Student: One tyrosine stands out on this site, amid helices rich in alanine and leucine. The target is the C-terminal part of a transcriptional repressor from Klenkia marina: MEDVLLAVLRTEPGPRPLPPVTSLREFLVATLSRTARGTAEPGVRRAATELLAAAAGDERIDEAFGDALADVRAEGHRWIAQARERGELRDDVDADTLLDLVAGAAYYPLLWRGRALAEDRVAAVVDLLLDGAARR

The starting nanobody, numbered sequentially rather than by an antibody scheme, is: QVQLVESGGGLVQPGGSLRLSCAASGFTFSRYLMNWYRQVPGQGLEWVTSIFSNGAARYADSVKGRFTVSRDNPKSTVSLQMNSLKPEDTGVYYCMALFVALPPDYHWGQGTQVTVSS

Co-folded model of the target and the binder:
């Protein structure tokens, strides 16, 4: 009999390095795929809701969380800047807005609907966002 | 290298006490929500308690009033004081660190066995 808990602990107990990527699209697909998988893990929904509730009631938690998120988002900002330098994005694309939309695709269904984003939906989501952000 | 190492498990009689400890290394401990989960034989993973970076804590109804979680951010440790133990508290207790992000960052310890039996 396979123990469900042992299977979870053995498969991927935490984030692993992203595979090598060569474009903004590849970066976003890899990032959102990892996020979809991670948000399906037991305990993530509960922990996320508890964190949001604590942050709403305690400014120190709110500020610490925001600072840590900024650190984590720096890689996405670098990829967006590179894509802009190559002329791939409209001039009015706001990097934080794009990254928020990517995160929202995973966390909104999880938090409000109790459903993790399916990994097979990731490419379609990223393509939808990038088609909207592309320079003509 | 990220590690979470639980200790303090053992065999105890009903009504007894145990103190579990979880030592963390390889990540910025103070930014993480620290959690205790337990695997009870024949059941799935059960959330026991969570403690936020500022020390605020939440508990499952089944352990409120009997268990107390604490953390020492400078030492990168979280502890679980378990009093008035019952046979139904028997299980493997896991420490788990979580940071909710894109993607989420989480780490599990290897677990420590707690057995409550006469």
């Amino acid at each position: 009999m396979e123990d469900v808990l042992l299977a979870v602990l053995r498969t991927e107990p935490g984030p692993r390095p992203l595979p090598p990527v060569t474009s903004l699209r590849e970066f976003l697909v890899a990032t959102l795929s990892r996020t979809a998988r991670g948000t399906a893990e037991p305990g993530v929904r509960r922990a996320a809701t508890e964190l949001l509730a604590a942050a709403a009631g305690d400014e120190r938690i709110d500020e610490a969380f925001g600072d840590a998120l900024a650190d984590v988002r720096a890689e996405g900002h670098r990829w967006i800047a590179q894509a802009r330098e190559r002329g791939e994005l409209r001039d009015d694309v706001d990097a934080d807005t794009l990254l928020d939309l990517v995160a929202g695709a995973a966390y909104y269904p999880l938090l409000w609907r109790g459903r993790a984003l399916a990994e097979d939906r990731v490419a379609a989501v990223v393509d939808l966002l990038l088609d909207g952000a592309a320079r003509r | 290298q990220v590690q979470l190492v639980e200790s303090g498990g053992g065999l105890v009689q009903p009504g007894g006490s145990l103190r579990l400890s979880c030592a963390a290394s390889g990540f910025t401990f103070s930014r993480y929500l620290m959690n205790w989960y337990r695997q009870v034989p024949g059941q799935g993973l059960e959330w026991v308690t969570s403690i936020f970076s500022n020390g605020a804590a939440r508990y499952a109804d089944s352990v409120k009033g009997r268990f107390t979680v604490s953390r020492d951010n400078p030492k990168s440790t979280v502890s679980l004081q378990m009093n008035s133990l019952k046979p139904e508290d028997t299980g493997v207790y896991y420490c788990m660190a979580l940071f909710v992000a894109l993607p989420p960052d989480y780490h599990w310890g290897q677990g420590t066995q707690v057995t409550v039996s006469s």

Tutor: That is the target's Tyr107. Every structure and change in binding here is a computer prediction, with no laboratory measurement behind it.

Student: What does Arg58Leu do, in the binder's CDR2?

Tutor: This variant is predicted to bind more weakly than the start. Arg58 lies against the target's Glu50 and forms a salt bridge with it. Leucine cannot pair with that charge, and no reliable pose emerges.

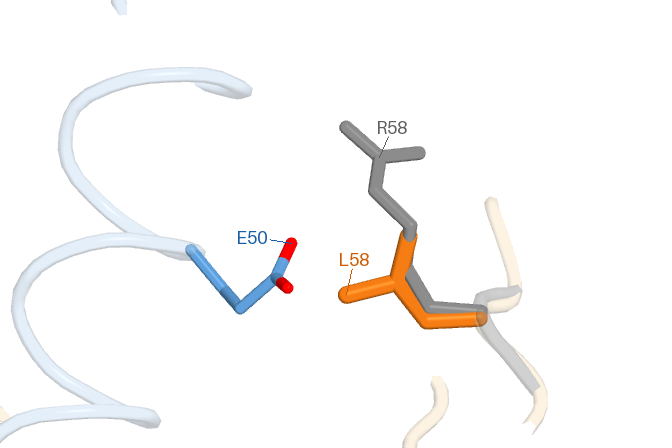
Arg58Leu overlaid on the earlier pose beside target Glu50, with the old side chain gray, the new one orange and target residues blue. In every panel, a dashed line is a polar contact in that particular model; the text goes by what most predictions agree on, which may be fewer bonds.

Student: And Ala101Val, in CDR3?

Tutor: The calculation disfavors it. Ala101 hydrogen-bonds through its backbone to the target's Tyr107. Valine has the same backbone atoms, but its branched side chain may crowd that arrangement. Its placement is too uncertain to tell.

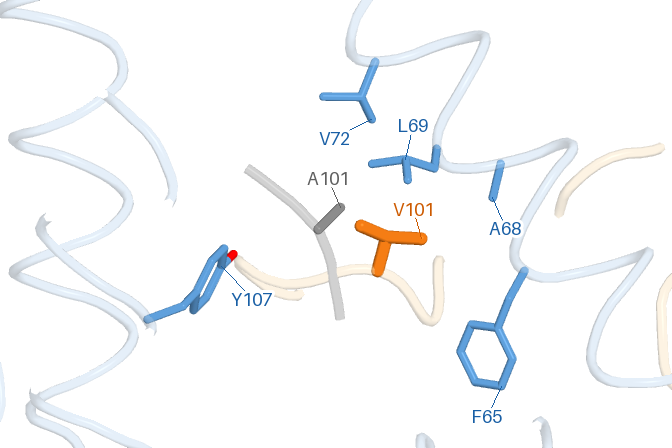
Ala101Val with target Phe65, Ala68, Leu69, Val72 and Tyr107.

Student: What about Pro103Gly, in the same loop?

Tutor: It is a poorer predicted binder. Pro103 rests on the target's Arg34 and Thr35. Glycine removes the ring and frees the backbone, either of which might explain why the variant finds no convincing fit.

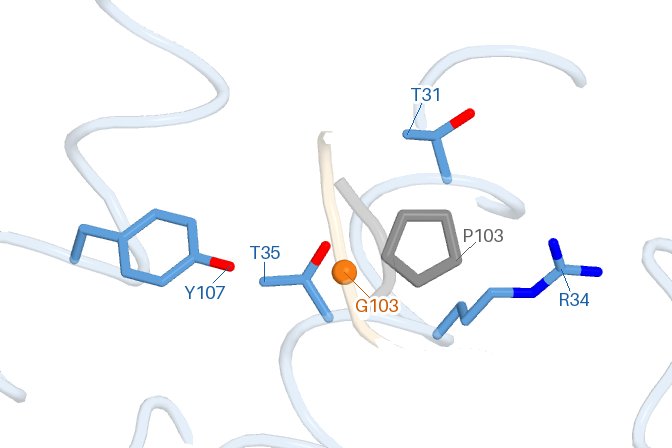
Pro103Gly with target Thr31, Arg34, Thr35 and Tyr107.

Student: How does Asp105Glu fare, also in CDR3?

Tutor: It is predicted to bind more weakly. Asp105 touches the target's Pro15. Glutamate keeps the charge and adds just one carbon, yet the pose becomes uncertain. The contacts do not explain why.

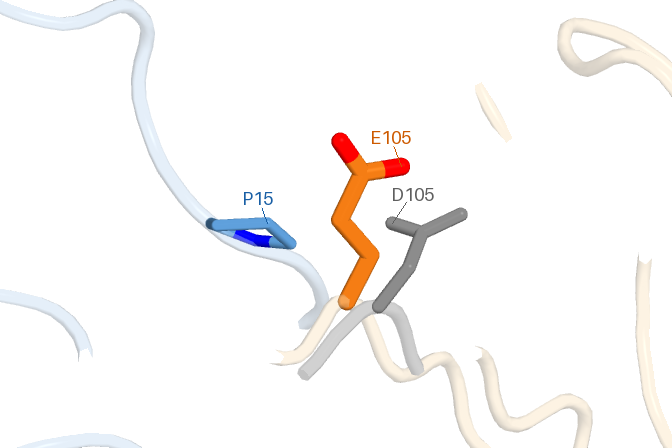
Asp105Glu beside target Pro15.

Student: And Leu98Asn, earlier in that loop?

Tutor: This substitution is disfavored. Leu98 sits on the target's Val44 and Ala47, a nonpolar patch that probably offers little to asparagine's amide. No dependable complex is predicted, and the start remains the best design so far.

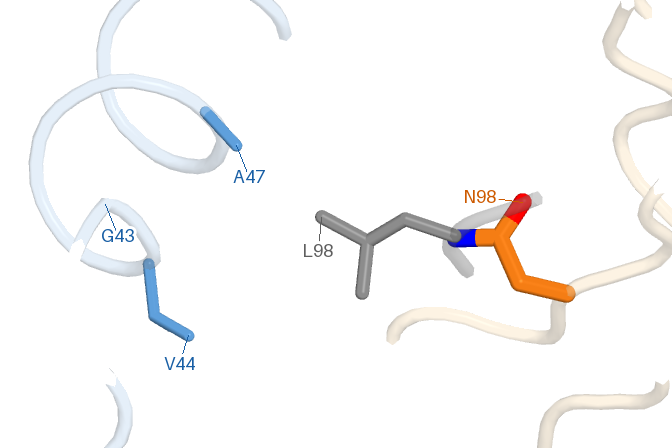
Leu98Asn with target Gly43, Val44 and Ala47.

Student: What happens with Leu33Phe, in CDR1?

Tutor: It is predicted to bind much more tightly and becomes the best design so far. Leucine contacts the target's Ala47, while phenylalanine also reaches Leu51, suggesting that the larger ring covers the nonpolar helix face better. The binder's Met96 also meets target Val44. The gain comes despite lost contacts, including binder Arg31's salt bridge to Asp71 and binder Asn54's hydrogen bond to Asp58.

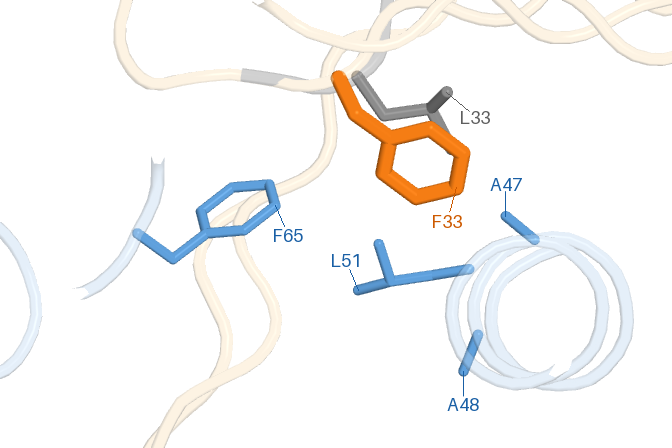
Leu33Phe with target Ala47, Ala48, Leu51 and Phe65.

Student: With Phe33 in place, what does Pro103Leu do?

Tutor: It makes a far poorer predicted binder. Leucine could in principle replace proline's packing against the target's Arg34 and Thr35, but it does not constrain the backbone in the same way, and no reliable pose results.

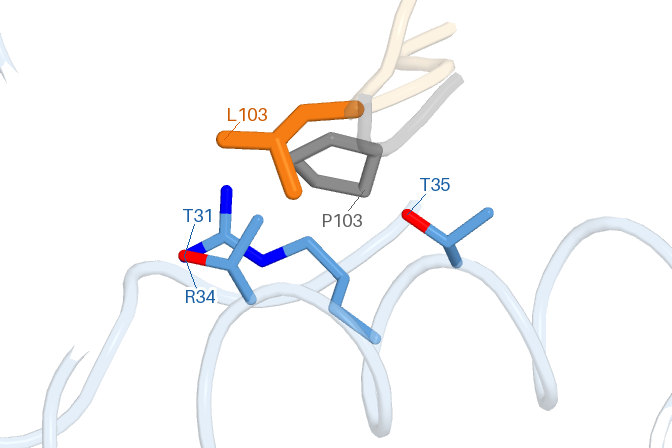
Pro103Leu with target Thr31, Arg34 and Thr35.

Student: And Pro103Phe?

Tutor: The calculation strongly disfavors it, again without a trustworthy fit against Arg34 and Thr35. Since tiny, aliphatic and aromatic replacements all lose, proline's particular shape and rigidity probably matter more than bulk.

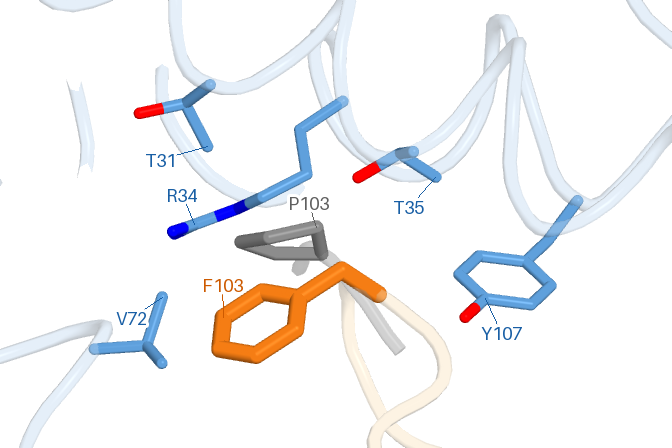
Pro103Phe with target Thr31, Arg34, Thr35, Val72 and Tyr107.

Student: What about Arg58Gln, back in CDR2?

Tutor: It is predicted to bind much more weakly than the Phe33 design, and its placement is uncertain. Glutamine can hydrogen-bond but, like leucine, cannot form a salt bridge with the target's Glu50. Arginine's charge, perhaps together with its reach, seems to be what counts.

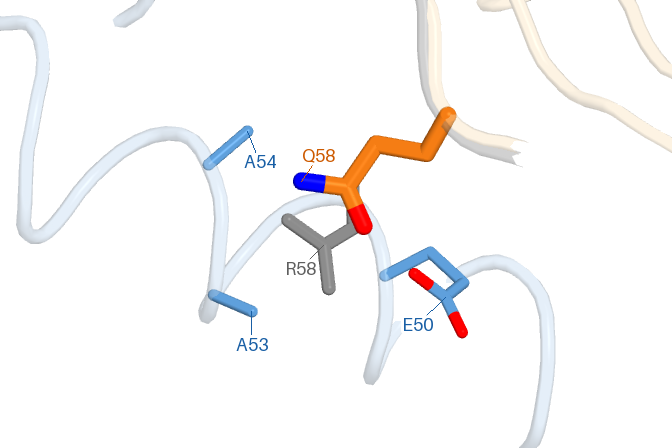
Arg58Gln overlaid on the earlier pose, with target Glu50, Ala53 and Ala54.

Student: How about Leu102Gly, in CDR3?

Tutor: This variant is a much poorer predicted binder. Leu102 nestles among the target's Thr31, Thr35, Val102 and Ala103, and glycine gives up that packing. The pose shifts, and the backbone hydrogen bond to target Tyr107 passes from Ala101 to Gly102. Binder Arg31 regains its salt bridge, but that apparently cannot make up for the missing hydrophobic side chain.

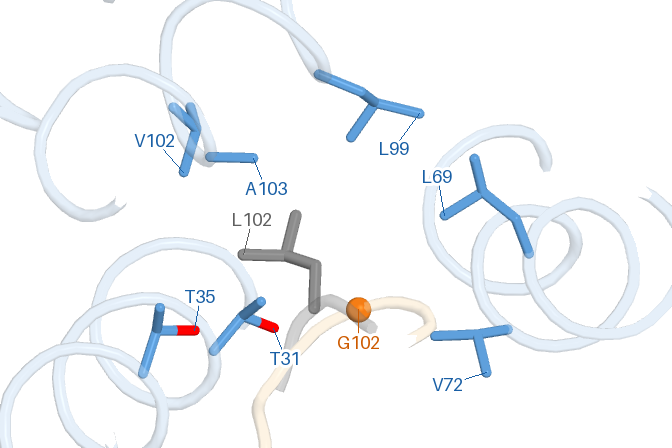
Leu102Gly with target Thr31, Thr35, Leu69, Val72, Leu99, Val102 and Ala103.

Student: And Leu98Trp?

Tutor: It is heavily disfavored, with no dependable pose. Tryptophan may be too bulky for leucine's place on the target's Val44 and Ala47. Taken with the asparagine result, this suggests a need for a medium-sized nonpolar side chain.

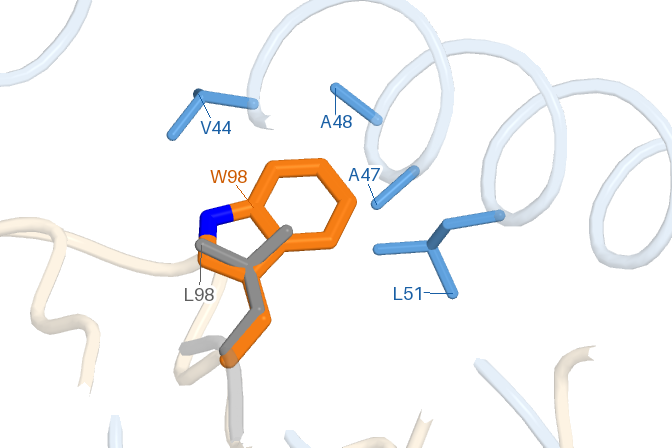
Leu98Trp overlaid on the earlier pose, with target Val44, Ala47, Ala48 and Leu51.

Student: What does Phe99Leu do, next door?

Tutor: Predicted binding is essentially unchanged. Phenylalanine lies against the target's Phe65, Ala68 and Leu69, whereas leucine only grazes Pro15, Ala68 and Val72. New contacts, from binder Arg58 to Ala54 and binder Tyr106 to Val44, may compensate. The ring looks dispensable, but with nothing gained, Phe99 stays.

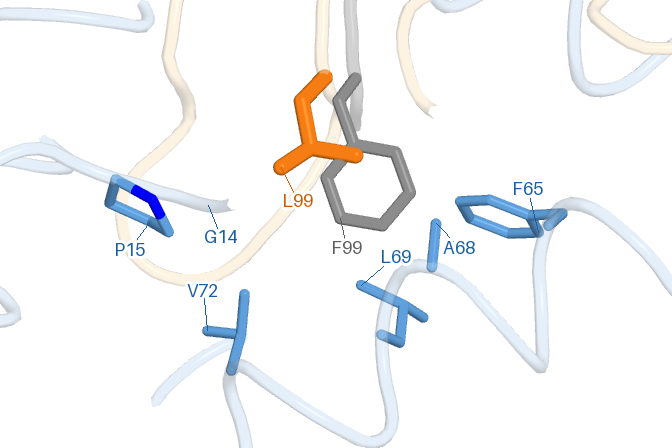
Phe99Leu with target Gly14, Pro15, Phe65, Ala68, Leu69 and Val72.

Student: And Pro104Leu, further along CDR3?

Tutor: The calculation favors it, so Leu104 joins Phe33 in the best design so far. Proline contacts the target's Thr35 and Gly38. Leucine keeps both, reaches Tyr107 and adds a backbone hydrogen bond to Thr35. Unlike proline, it has a backbone NH to donate, which may help alongside its longer side chain. The pose also shifts, restoring binder Arg31's salt bridge while binder residues 102 and 103 leave Thr35, so the benefit may not be purely local.

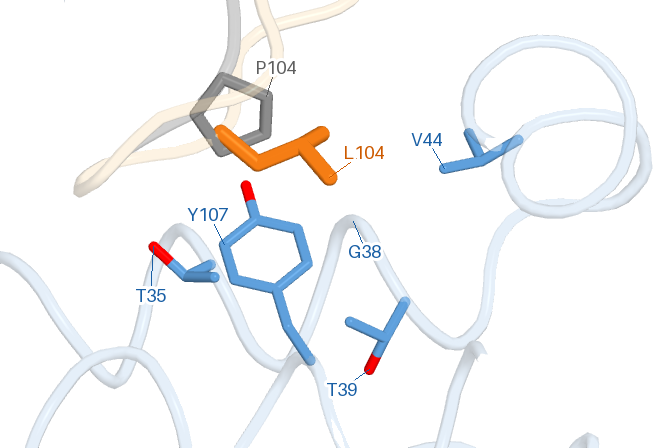
Pro104Leu with target Thr35, Gly38, Thr39, Val44 and Tyr107.

Student: What about Ser30Val, in CDR1?

Tutor: It is predicted to bind more weakly. Neither serine nor valine makes lasting contact with the target. Elsewhere, binder Tyr94 gains a hydrogen bond to Arg10, while binder Phe99 and Pro103 lose touch with Pro15. Any effect seems indirect, and the contacts give no clear cause.

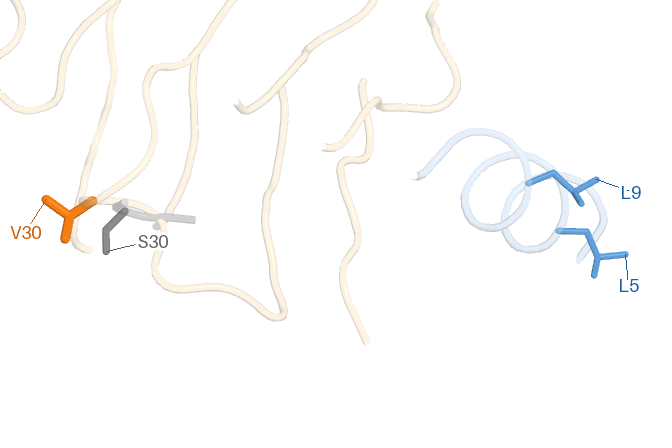
Ser30Val with target Leu5 and Leu9.

Student: How does Asn54Val fare, in CDR2?

Tutor: It is a better predicted binder and is carried forward. Asparagine by now only brushes the target's Arg60 and Ile61, while valine settles against both, plausibly because it suits isoleucine and the hydrocarbon stretch of arginine. Nearby, binder Phe52 trades Ala54 for Ala64 and Phe65, and binder Ala56 gains a backbone hydrogen bond to Asp58.

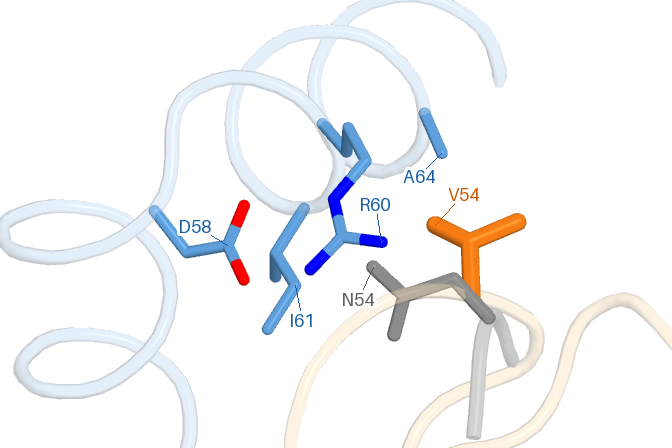
Asn54Val with target Asp58, Arg60, Ile61 and Ala64.

Student: And Gly55Ser, beside it?

Tutor: That substitution is disfavored. Glycine lightly touches the target's Asp58, Arg60 and Ile61, but serine holds no steady contact, and binder Phe52 slips off Ala64 and Phe65. Glycine may permit a turn that serine strains.

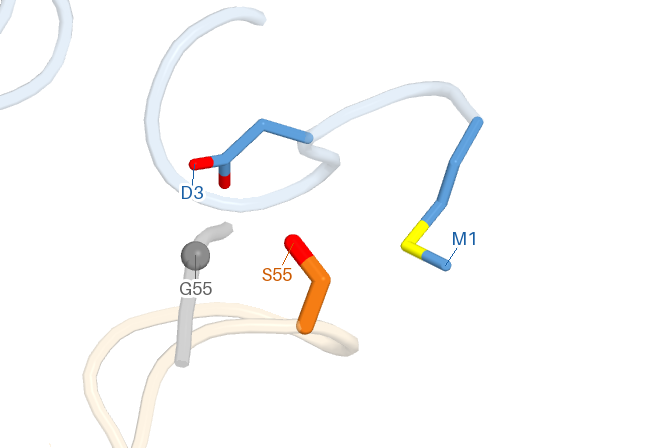
Gly55Ser, with the earlier binder overlaid on the new pose and target Met1 and Asp3 drawn.

Student: Which design comes out best overall?

Tutor: Leu33Phe + Pro104Leu + Asn54Val, which has a confidently modelled interface and is predicted to bind far more tightly than the start: QVQLVESGGGLVQPGGSLRLSCAASGFTFSRYFMNWYRQVPGQGLEWVTSIFSVGAARYADSVKGRFTVSRDNPKSTVSLQMNSLKPEDTGVYYCMALFVALPLDYHWGQGTQVTVSS

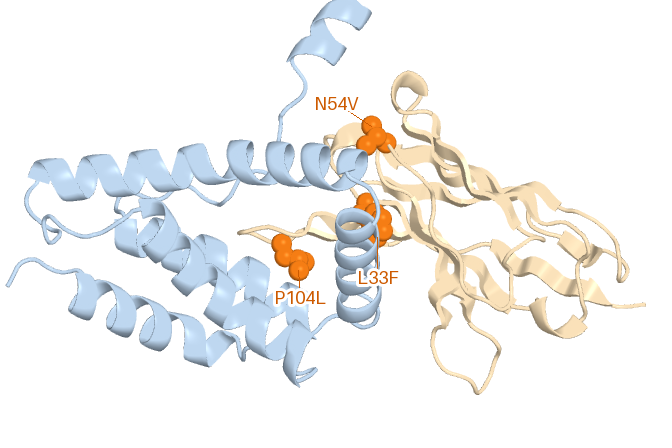
The final complex, with the target pale blue, the binder pale orange and the substituted side chains as orange spheres.

Student: So what does this target want from a binder?

Tutor: The predictions favor well-fitted nonpolar side chains supported by a few polar links. On the binder, that means aromatic Phe33 over target Ala47 and Leu51, compact Val54 against Arg60 and Ile61, and positively charged Arg58 facing Glu50. In CDR3 they favor leucines at 98, on Val44 and Ala47; at 102, by Thr31, Val102 and Ala103; and at 104, by Thr35 and Tyr107. Small Ala101 and rigid Pro103 are worth keeping, while position 99 tolerates phenylalanine or leucine.

The calculations argue against neutralizing position 58, making 98 polar or very bulky, branching 101, stripping the side chain from 102 or replacing Pro103. They also prefer Ser30, Gly55 and Asp105 to the single alternative tried at each, though the reasons are less clear.